# Designing a minibinder for a flavodoxin domain-containing protein

The target is a flavodoxin domain-containing protein from Candidatus Heimdallarchaeota archaeon.

Target sequence: MKVWIVHDSQLGNGEKLAKTLGKTFEKDMEVNIGHVKKIDPAKVVADSPDIVVVGAAVRAFMTSFASKKWIRQLHKELQKANKAIKFGVTFLTHVMKEEWIQGRGKRLNKLLRKSPTIVNTYSECLYGKVVAPEGPFEDNVLGDVEKHAAEIHKLSKKK

Starting binder: MKKKEKKKRKEKLIKLFLKETKGYYEEVLEALEEEKGSDNGEIAEDFVEEIKESITSFYKEYFAD

Computed backbone of the complex, before any changes:
Amino acid sequence: MKVWIVHDSQLGNGEKLAKTLGKTFEKDMEVNIGHVKKIDPAKVVADSPDIVVVGAAVRAFMTSFASKKWIRQLHKELQKANKAIKFGVTFLTHVMKEEWIQGRGKRLNKLLRKSPTIVNTYSECLYGKVVAPEGPFEDNVLGDVEKHAAEIHKLSKKK
Amino acid sequence: MKKKEKKKRKEKLIKLFLKETKGYYEEVLEALEEEKGSDNGEIAEDFVEEIKESITSFYKEYFAD
């Protein structure tokens, strides 16, 4: 099985979260990690991954537009190629209160979940709350991400 | 937190909010110019929702003290 993880990390938090997910998947999957500004969605489509993960940073209350643009282009490339990706996952890195971020996470996950290109997504966006813009992650964040990665891995095998 | 520190924090928050909102708006405009067909409606709707949530979060943070 093959996983592509892309992120729009500016201060390293998204990259670290992506690597944490990748360590769980790489036990029995091929894992590729890259930046949305460096990895063309067409390259990901040509690689035919089983799982795609898209991360976005929330800066000064705004979710990364670059990650949203990447998702929109991914769907276009999948449609052109008449391909689908089996399973999708989203994550956010942020400094906000959890109750404020839920709407943004829901919308990002909904953007990735699209028939017929990516019909199945993990039920929730993953959240990487940091103490400050430069980090570190709050104490339980990476442990919780590891638990979600194990659940995602289990769910992806059911097909 | 002292009165002076609260004022400096609020000034920094406004400047950061305006900078990031301007940047996001510019990216949206660029995307609308590049996109053709059905995606423009979705981009515009997402922009409206993002701005609404961002203004709300800014307001709460600005007046938290």
């Amino acid at each position: 099985m093959k996983v592509w993880i892309v992120h729009d990390s500016q201060l390293g938090n998204g990259e670290k979260l992506a690597k944490t997910l990748g360590k769980t998947f790489e036990k029995d999957m091929e894992v590729n990690i890259g930046h949305v500004k460096k990895i063309d969605p067409a390259k990901v489509v040509a690689d035919s991954p089983d799982i795609v993960v898209v991360g976005a940073a929330v800066r000064a209350f705004m979710t990364s537009f670059a990650s949203k643009k990447w998702i929109r282009q991914l769907h276009k490339e999948l449609q052109k190629a008449n391909k689908a990706i089996k399973f999708g996952v989203t994550f956010l890195t942020h400094v906000m209160k959890e109750e404020w971020i839920q709407g943004r996470g829901k919308r990002l996950n909904k953007l990735l979940r699209k028939s017929p290109t990516i019909v199945n997504t993990y039920s929730e966006c993953l959240y990487g709350k940091v103490v400050a813009p430069e980090g570190p992650f709050e104490d339980n964040v990476l442990g919780d991400v590891e638990k979600h990665a194990a659940e995602i891995h289990k769910l992806s095998k059911k097909k | 937190m002292k009165k002076k520190e609260k004022k400096k924090r609020k000034e920094k928050l406004i400047k950061l909010f305006l900078k990031e909102t301007k940047g996001y708006y510019e990216e949206v405009l660029e995307a609308l110019e590049e996109e053709k067909g059905s995606d423009n409606g979705e981009i515009a709707e997402d922009f409206v929702e993002e701005i609404k949530e961002s203004i709300t979060s800014f307001y709460k943070e600005y007046f938290a003290d």

All structures and outcomes here are computed predictions, unconfirmed by experiment.

## 1. E20K/A31V/E50Q

How does E20K/A31V/E50Q compare with the starting binder? It is a much poorer predicted binder, with no reliable placement on the target. In the parent sequence, Glu20 lies against target Arg59 and Ala60, and Ala31 against target Phe65. Binder Glu50 hydrogen-bonds to target Thr63 and forms salt bridges with Lys68, Arg104 and Arg107. Neutralizing it plausibly hurts, though the other mutations may contribute.

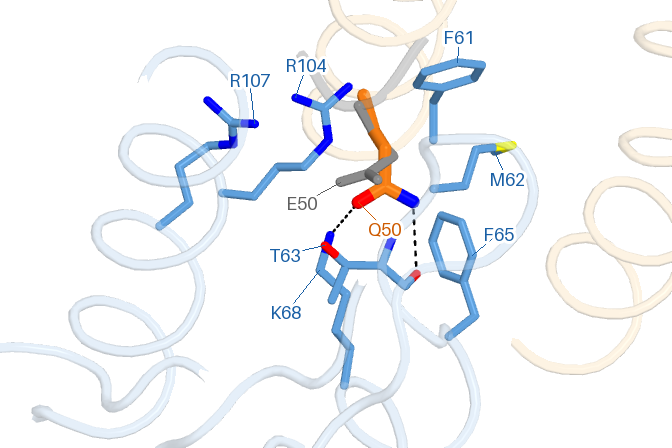
E50Q near target Thr63, Lys68, Arg104 and Arg107, with the old side chain gray, the new one orange and target residues blue. Throughout, dashed lines are the polar contacts of just the one model drawn; the discussion ignores those that don't recur across predictions.

## 2. L13M/E20Y/E42R

What does L13M/E20Y/E42R do? The mutant is a far poorer predicted binder. Binder Tyr20 still touches target Arg59 and Ala60, but Met13 lacks leucine's contact with target Phe61. Binder Arg42 trades a salt bridge with target Arg72 for a position near target Lys114, where like charges probably repel.

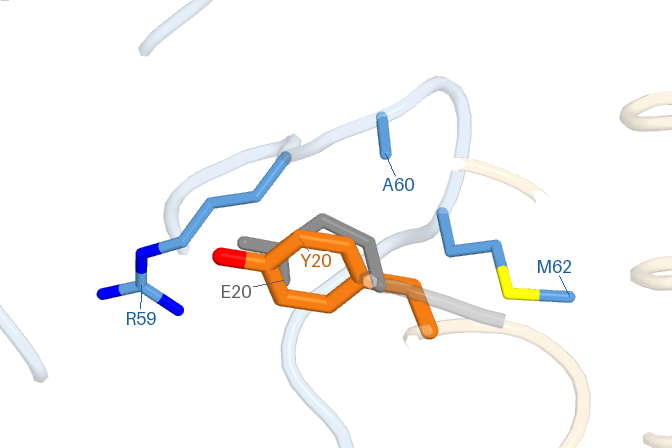
E20Y with target Arg59, Ala60 and Met62.

## 3. E35L/F58S/E61I

How does E35L/F58S/E61I fare? It makes a much poorer predicted binder, whose position is uncertain. The binder gives up Glu35, which pairs with target Lys76, and the Phe58 ring, which rests on target Phe61. Either loss could outweigh any benefit of isoleucine at binder position 61, beside target Phe61 and Trp100.

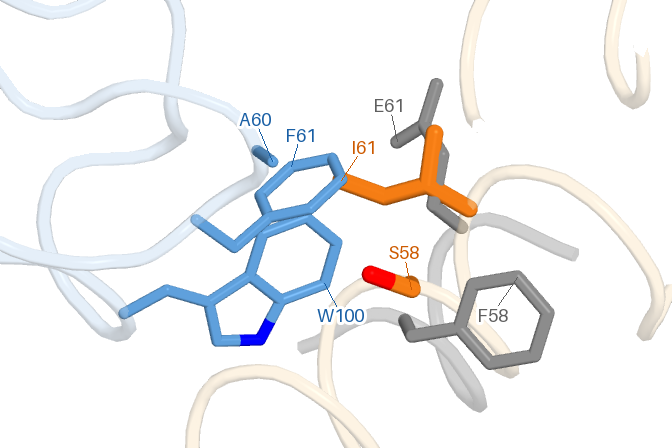
E61I and F58S with target Ala60, Phe61 and Trp100.

## 4. E35R/I43N/E50K

What follows from E35R/I43N/E50K? The result is a far poorer predicted binder with no dependable binding mode. Binder positions 35 and 50 turn positive where they faced target lysines and arginines, so repulsion is likely. I43N also makes polar a side chain that lay against target Arg72.

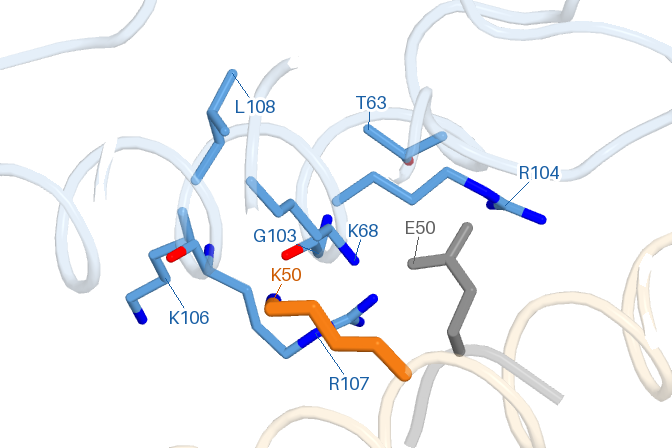
E50K, overlaid on the parent's pose, with target Thr63, Lys68, Arg104 and Arg107.

## 5. L16F/E53D/F58M

Does L16F/E53D/F58M change the prediction? Yes, this is a poorer predicted binder. Binder Phe16 and Met58 keep their respective contacts with target Ala60 and Phe61. The shorter Asp53 still pairs with target Arg107 but stops packing against Gly103 and Arg104. Binder Leu13 and Phe17 also leave target Phe61, suggesting a looser fit despite the similar chemistry.

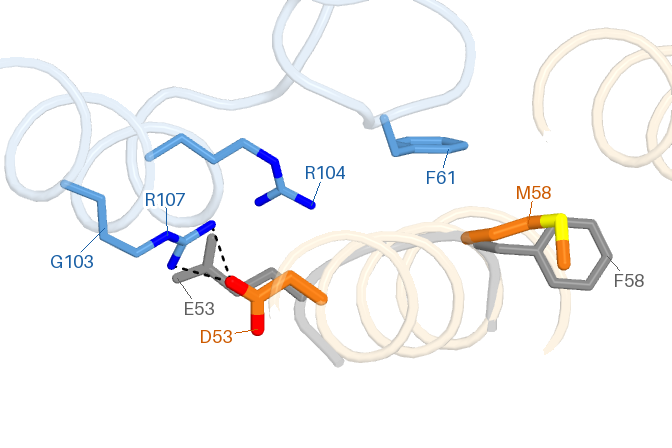
E53D and F58M with target Phe61, Gly103, Arg104 and Arg107.

## 6. E27Q

What is the effect of E27Q? It gives a better predicted binder and becomes the parent sequence. Position 27, in the binder's first helix, touches target Phe65 before and after, so the contacts do not explain the gain. A neutral amide may suit that aromatic surface better than a charge.

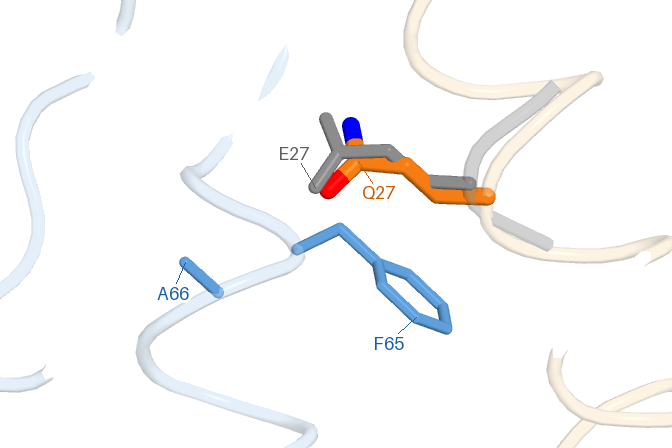
E27Q with target Phe65 and Ala66.

## 7. Q27M/E35M/E42P

Where does Q27M/E35M/E42P stand? It is a much poorer predicted binder and cannot be placed with confidence. Besides replacing the binder's glutamine beside target Phe65, it removes the acids that pair with target Lys76 and Arg72. Proline may also distort the binder's second helix.

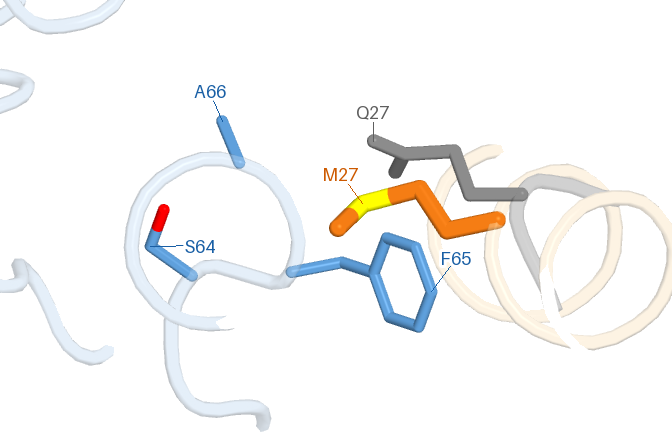
Q27M, overlaid on the parent's pose, with target Ser64, Phe65 and Ala66.

## 8. A31K/I43T/E53Q

How does the binder respond to A31K/I43T/E53Q? It becomes a far poorer predicted binder, without a reliable pose. Binder Lys31 brings positive charge beside target Phe65, Thr43 offers target Arg72 less nonpolar surface, and Gln53 cannot form a salt bridge with target Arg107. Any of these could contribute.

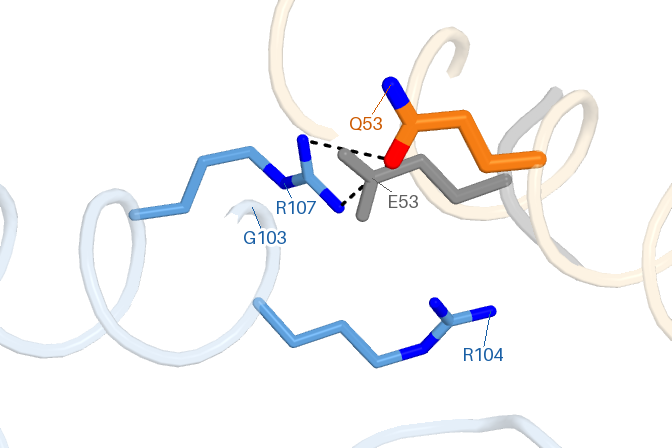
E53Q with target Gly103, Arg104 and Arg107.

## 9. D39E

What happens with D39E? This mutant is a much poorer predicted binder, with no trustworthy placement. Asp39, in the binder's second helix, forms a salt bridge with target Lys76. Glutamate keeps the charge and adds one methylene, so reach or local helix geometry may matter here.

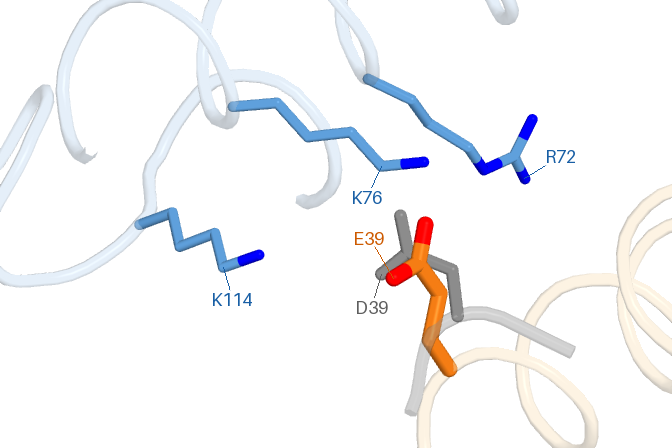
D39E with target Arg72, Lys76 and Lys114.

## 10. T21V/S57N/E61L

How does T21V/S57N/E61L perform? It is a better predicted binder, and all three mutations join E27Q in the parent sequence. Binder Val21, like threonine, only grazes target Met62. Binder Asn57 keeps serine's contact with target Phe61 and hydrogen bond to Arg104, while also reaching Met96 and Trp100. Binder Leu61 replaces a charge with a nonpolar group against target Phe61 and Trp100.

Nearby, binder Glu20 gains hydrogen bonds to the backbone of target Ala60 and Phe61. Better coverage of this hydrophobic patch is a likely explanation, but no single mutation can be credited.

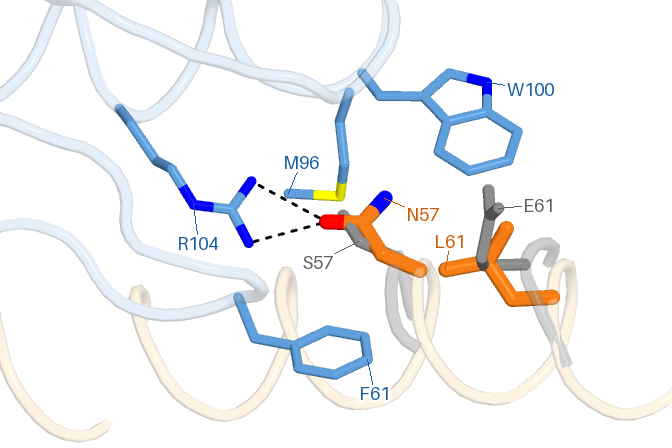
S57N and E61L with target Phe61, Met96, Trp100 and Arg104.

## 11. F17W/E20Q/V48L

What comes of F17W/E20Q/V48L? A poorer predicted binder results. The bulkier binder Trp17 touches target Ala60 instead of Phe61, and Gln20 lacks glutamate's hydrogen bonds to the backbone of target Ala60, Phe61 and Met62. Binder Leu16 also loses hold of that loop. Binder position 48 makes no lasting contact with either side chain.

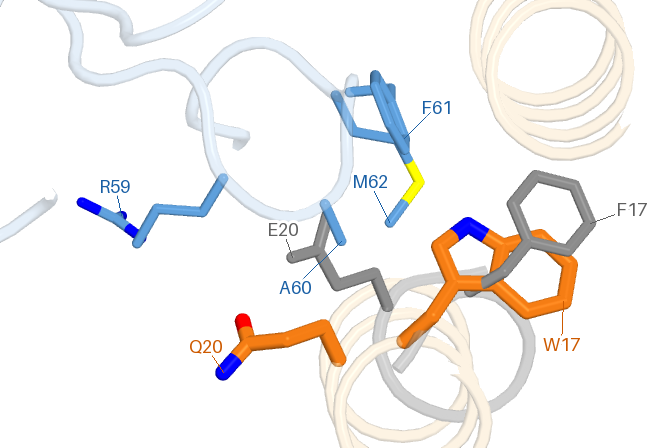
E20Q and F17W with target Arg59, Ala60, Phe61 and Met62.

## 12. E49F

How does E49F affect the design? It yields a poorer predicted binder. Binder Phe49 keeps glutamate's contact with target Arg107 and adds Gly103, but binder Leu16 and Glu20 lose contacts around target Ala60. An acid may suit this basic neighborhood better than a ring.

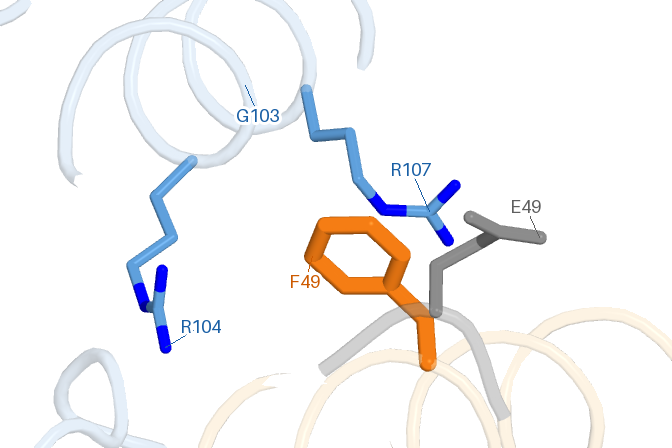
E49F with target Gly103, Arg104 and Arg107.

## 13. F17W/E20Q/S38G

What about F17W/E20Q/S38G? This too is a poorer predicted binder than the parent sequence. Binder loop position 38 has no stable target contact as serine or glycine. Binder Trp17 again misses target Phe61, and Gln20 again lacks the backbone hydrogen bonds. The resemblance to mutant 11 points to the shared pair, without separating its members.

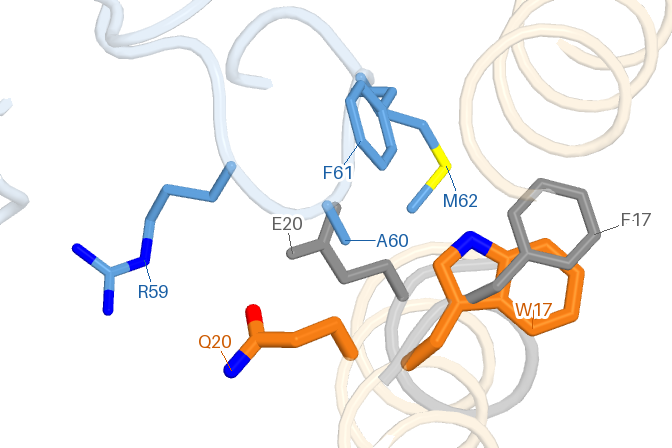
E20Q and F17W beside target Arg59, Ala60, Phe61 and Met62.

## 14. E20W/Y24W/K60I

How does E20W/Y24W/K60I compare? It is a far poorer predicted binder. Binder Trp20 touches target Ala60 and Phe61 without hydrogen-bonding to their backbone. Binder Trp24 still covers target Met62 and Phe65 but lacks tyrosine's hydrogen bond to Lys68, while binder Ile60, like lysine, meets target Trp100. Bulk apparently cannot replace the polar contacts, and it may be what displaces binder Leu16 and Phe17 from target Phe61.

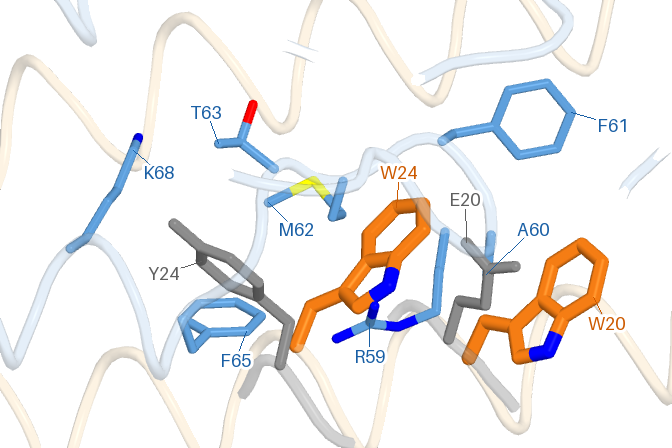
Y24W and E20W with target Ala60, Phe61, Met62, Phe65 and Lys68.

## 15. A31Y

What does A31Y bring? The mutant is about as good a predicted binder as the parent sequence, which stays. Binder Tyr31 keeps alanine's contact with target Phe65, reaches Lys69 and Arg72, and hydrogen-bonds to Lys76. There is evidently room for a ring, but extra contacts need not mean a predicted gain.

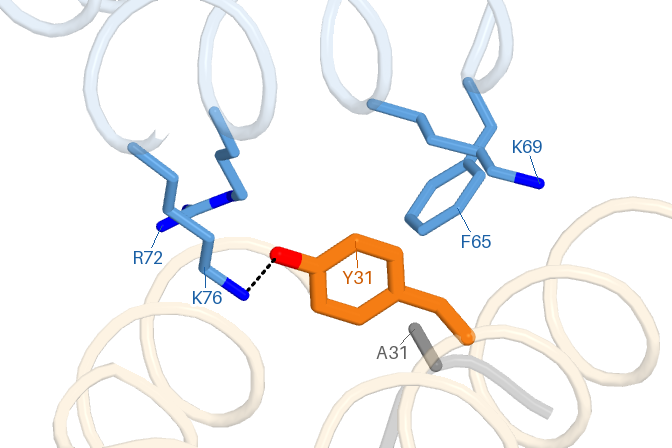
A31Y with target Phe65, Lys69, Arg72 and Lys76.

## 16. A64E

What is the result of A64E? It leaves an essentially equivalent predicted binder and is not carried forward. Ala64, in the binder's tail, has no lasting target contact, and glutamate merely brushes target Trp100. The position is probably too peripheral to matter much.

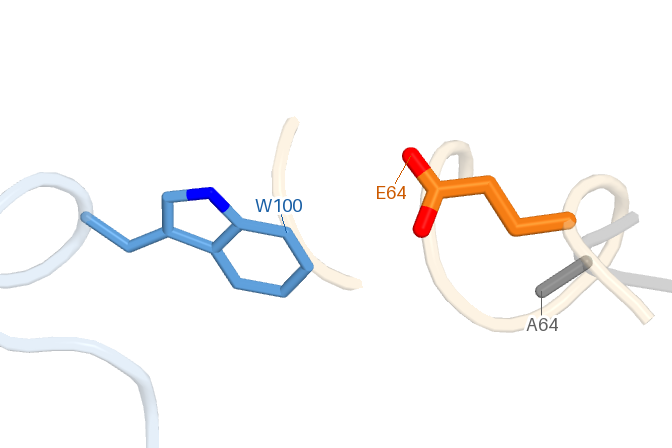
A64E with target Trp100.

## 17. E35A

How does E35A fare? It is a poorer predicted binder. Alanine in the loop between the binder's helices cannot keep glutamate's salt bridge with target Lys76, and the distant binder Leu16 loses contact with target Ala60 and Phe61. This single mutation suggests that the acid helps, consistent with the mutants carrying leucine, arginine or methionine here.

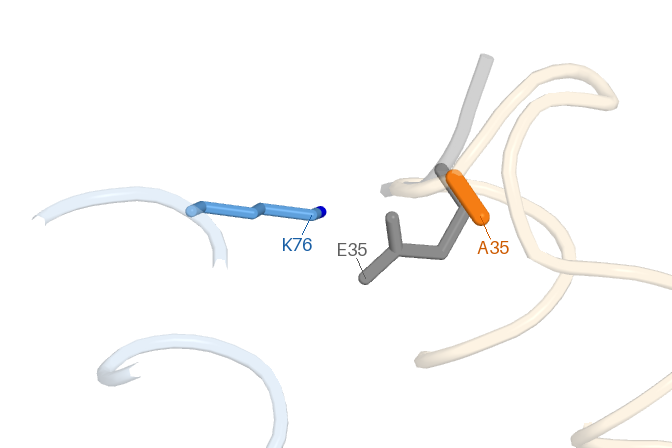
E35A with target Lys76.

## 18. E20D/I51S/F58M

What does E20D/I51S/F58M produce? A much poorer predicted binder emerges, in a shifted pose. Binder Asp20 loses glutamate's hold on the target loop, perhaps because it is too short, and Ser51 loses isoleucine's faint contact with target Met62. Binder Met58 still meets target Phe61, but binder Leu16 and Phe17 no longer do.

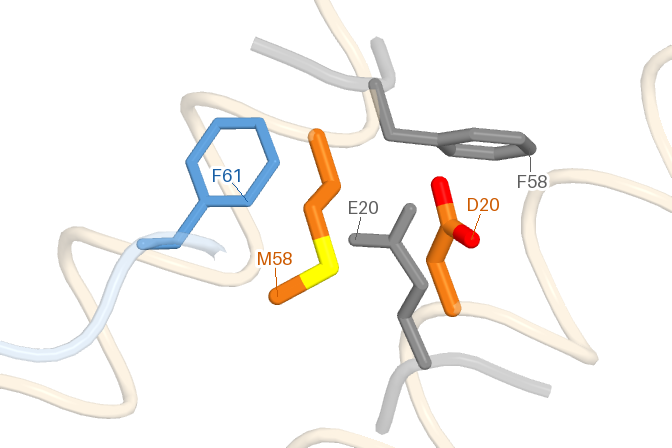
E20D and F58M with target Phe61, the parent overlaid on the mutant's pose.

## What the predictions favor

The best design is mutant 10, carrying T21V/E27Q/S57N/E61L. It is a far better predicted binder than the starting sequence, and its interface is modelled with confidence.

Final binder: MKKKEKKKRKEKLIKLFLKEVKGYYEQVLEALEEEKGSDNGEIAEDFVEEIKESITNFYKLYFAD

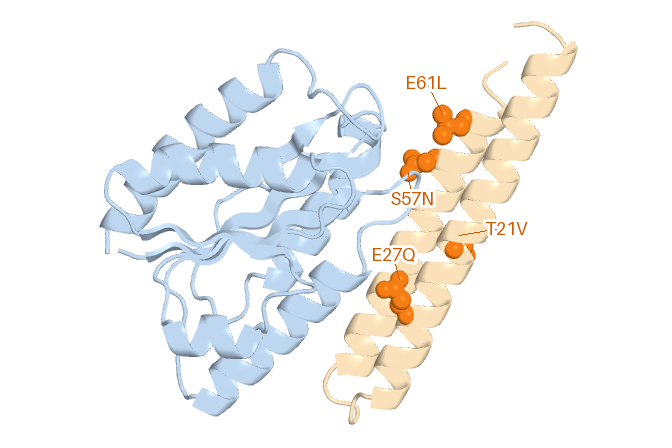
The final complex, with the target pale blue, the binder pale orange and side chains that differ from the start as orange spheres.

The predictions favor nonpolar side chains around target Phe61, supplied by binder Leu13, Leu16, Phe17, Phe58 and Leu61, with Asn57 extending toward target Met96 and Trp100. Target Phe65 is covered by binder Tyr24, Val28, Ala31 and a neutral Gln27. Binder Glu20 and the Tyr24 hydroxyl appear worth keeping for their hydrogen bonds, although neither is mutated alone.

The target's basic surface favors acids on the binder: Glu35 and Asp39 for Lys76, Glu42 for Arg72, and Asp46, Glu50 and Glu53 for the cluster of Lys68, Arg104 and Arg107.

The predictions argue against neutralizing or reversing these charges, lengthening binder Asp39, placing phenylalanine at binder position 49, or crowding the target's Ala60–Met62 loop with tryptophan. The warnings about binder positions 35, 39 and 49 are the firmest, because single mutations support them.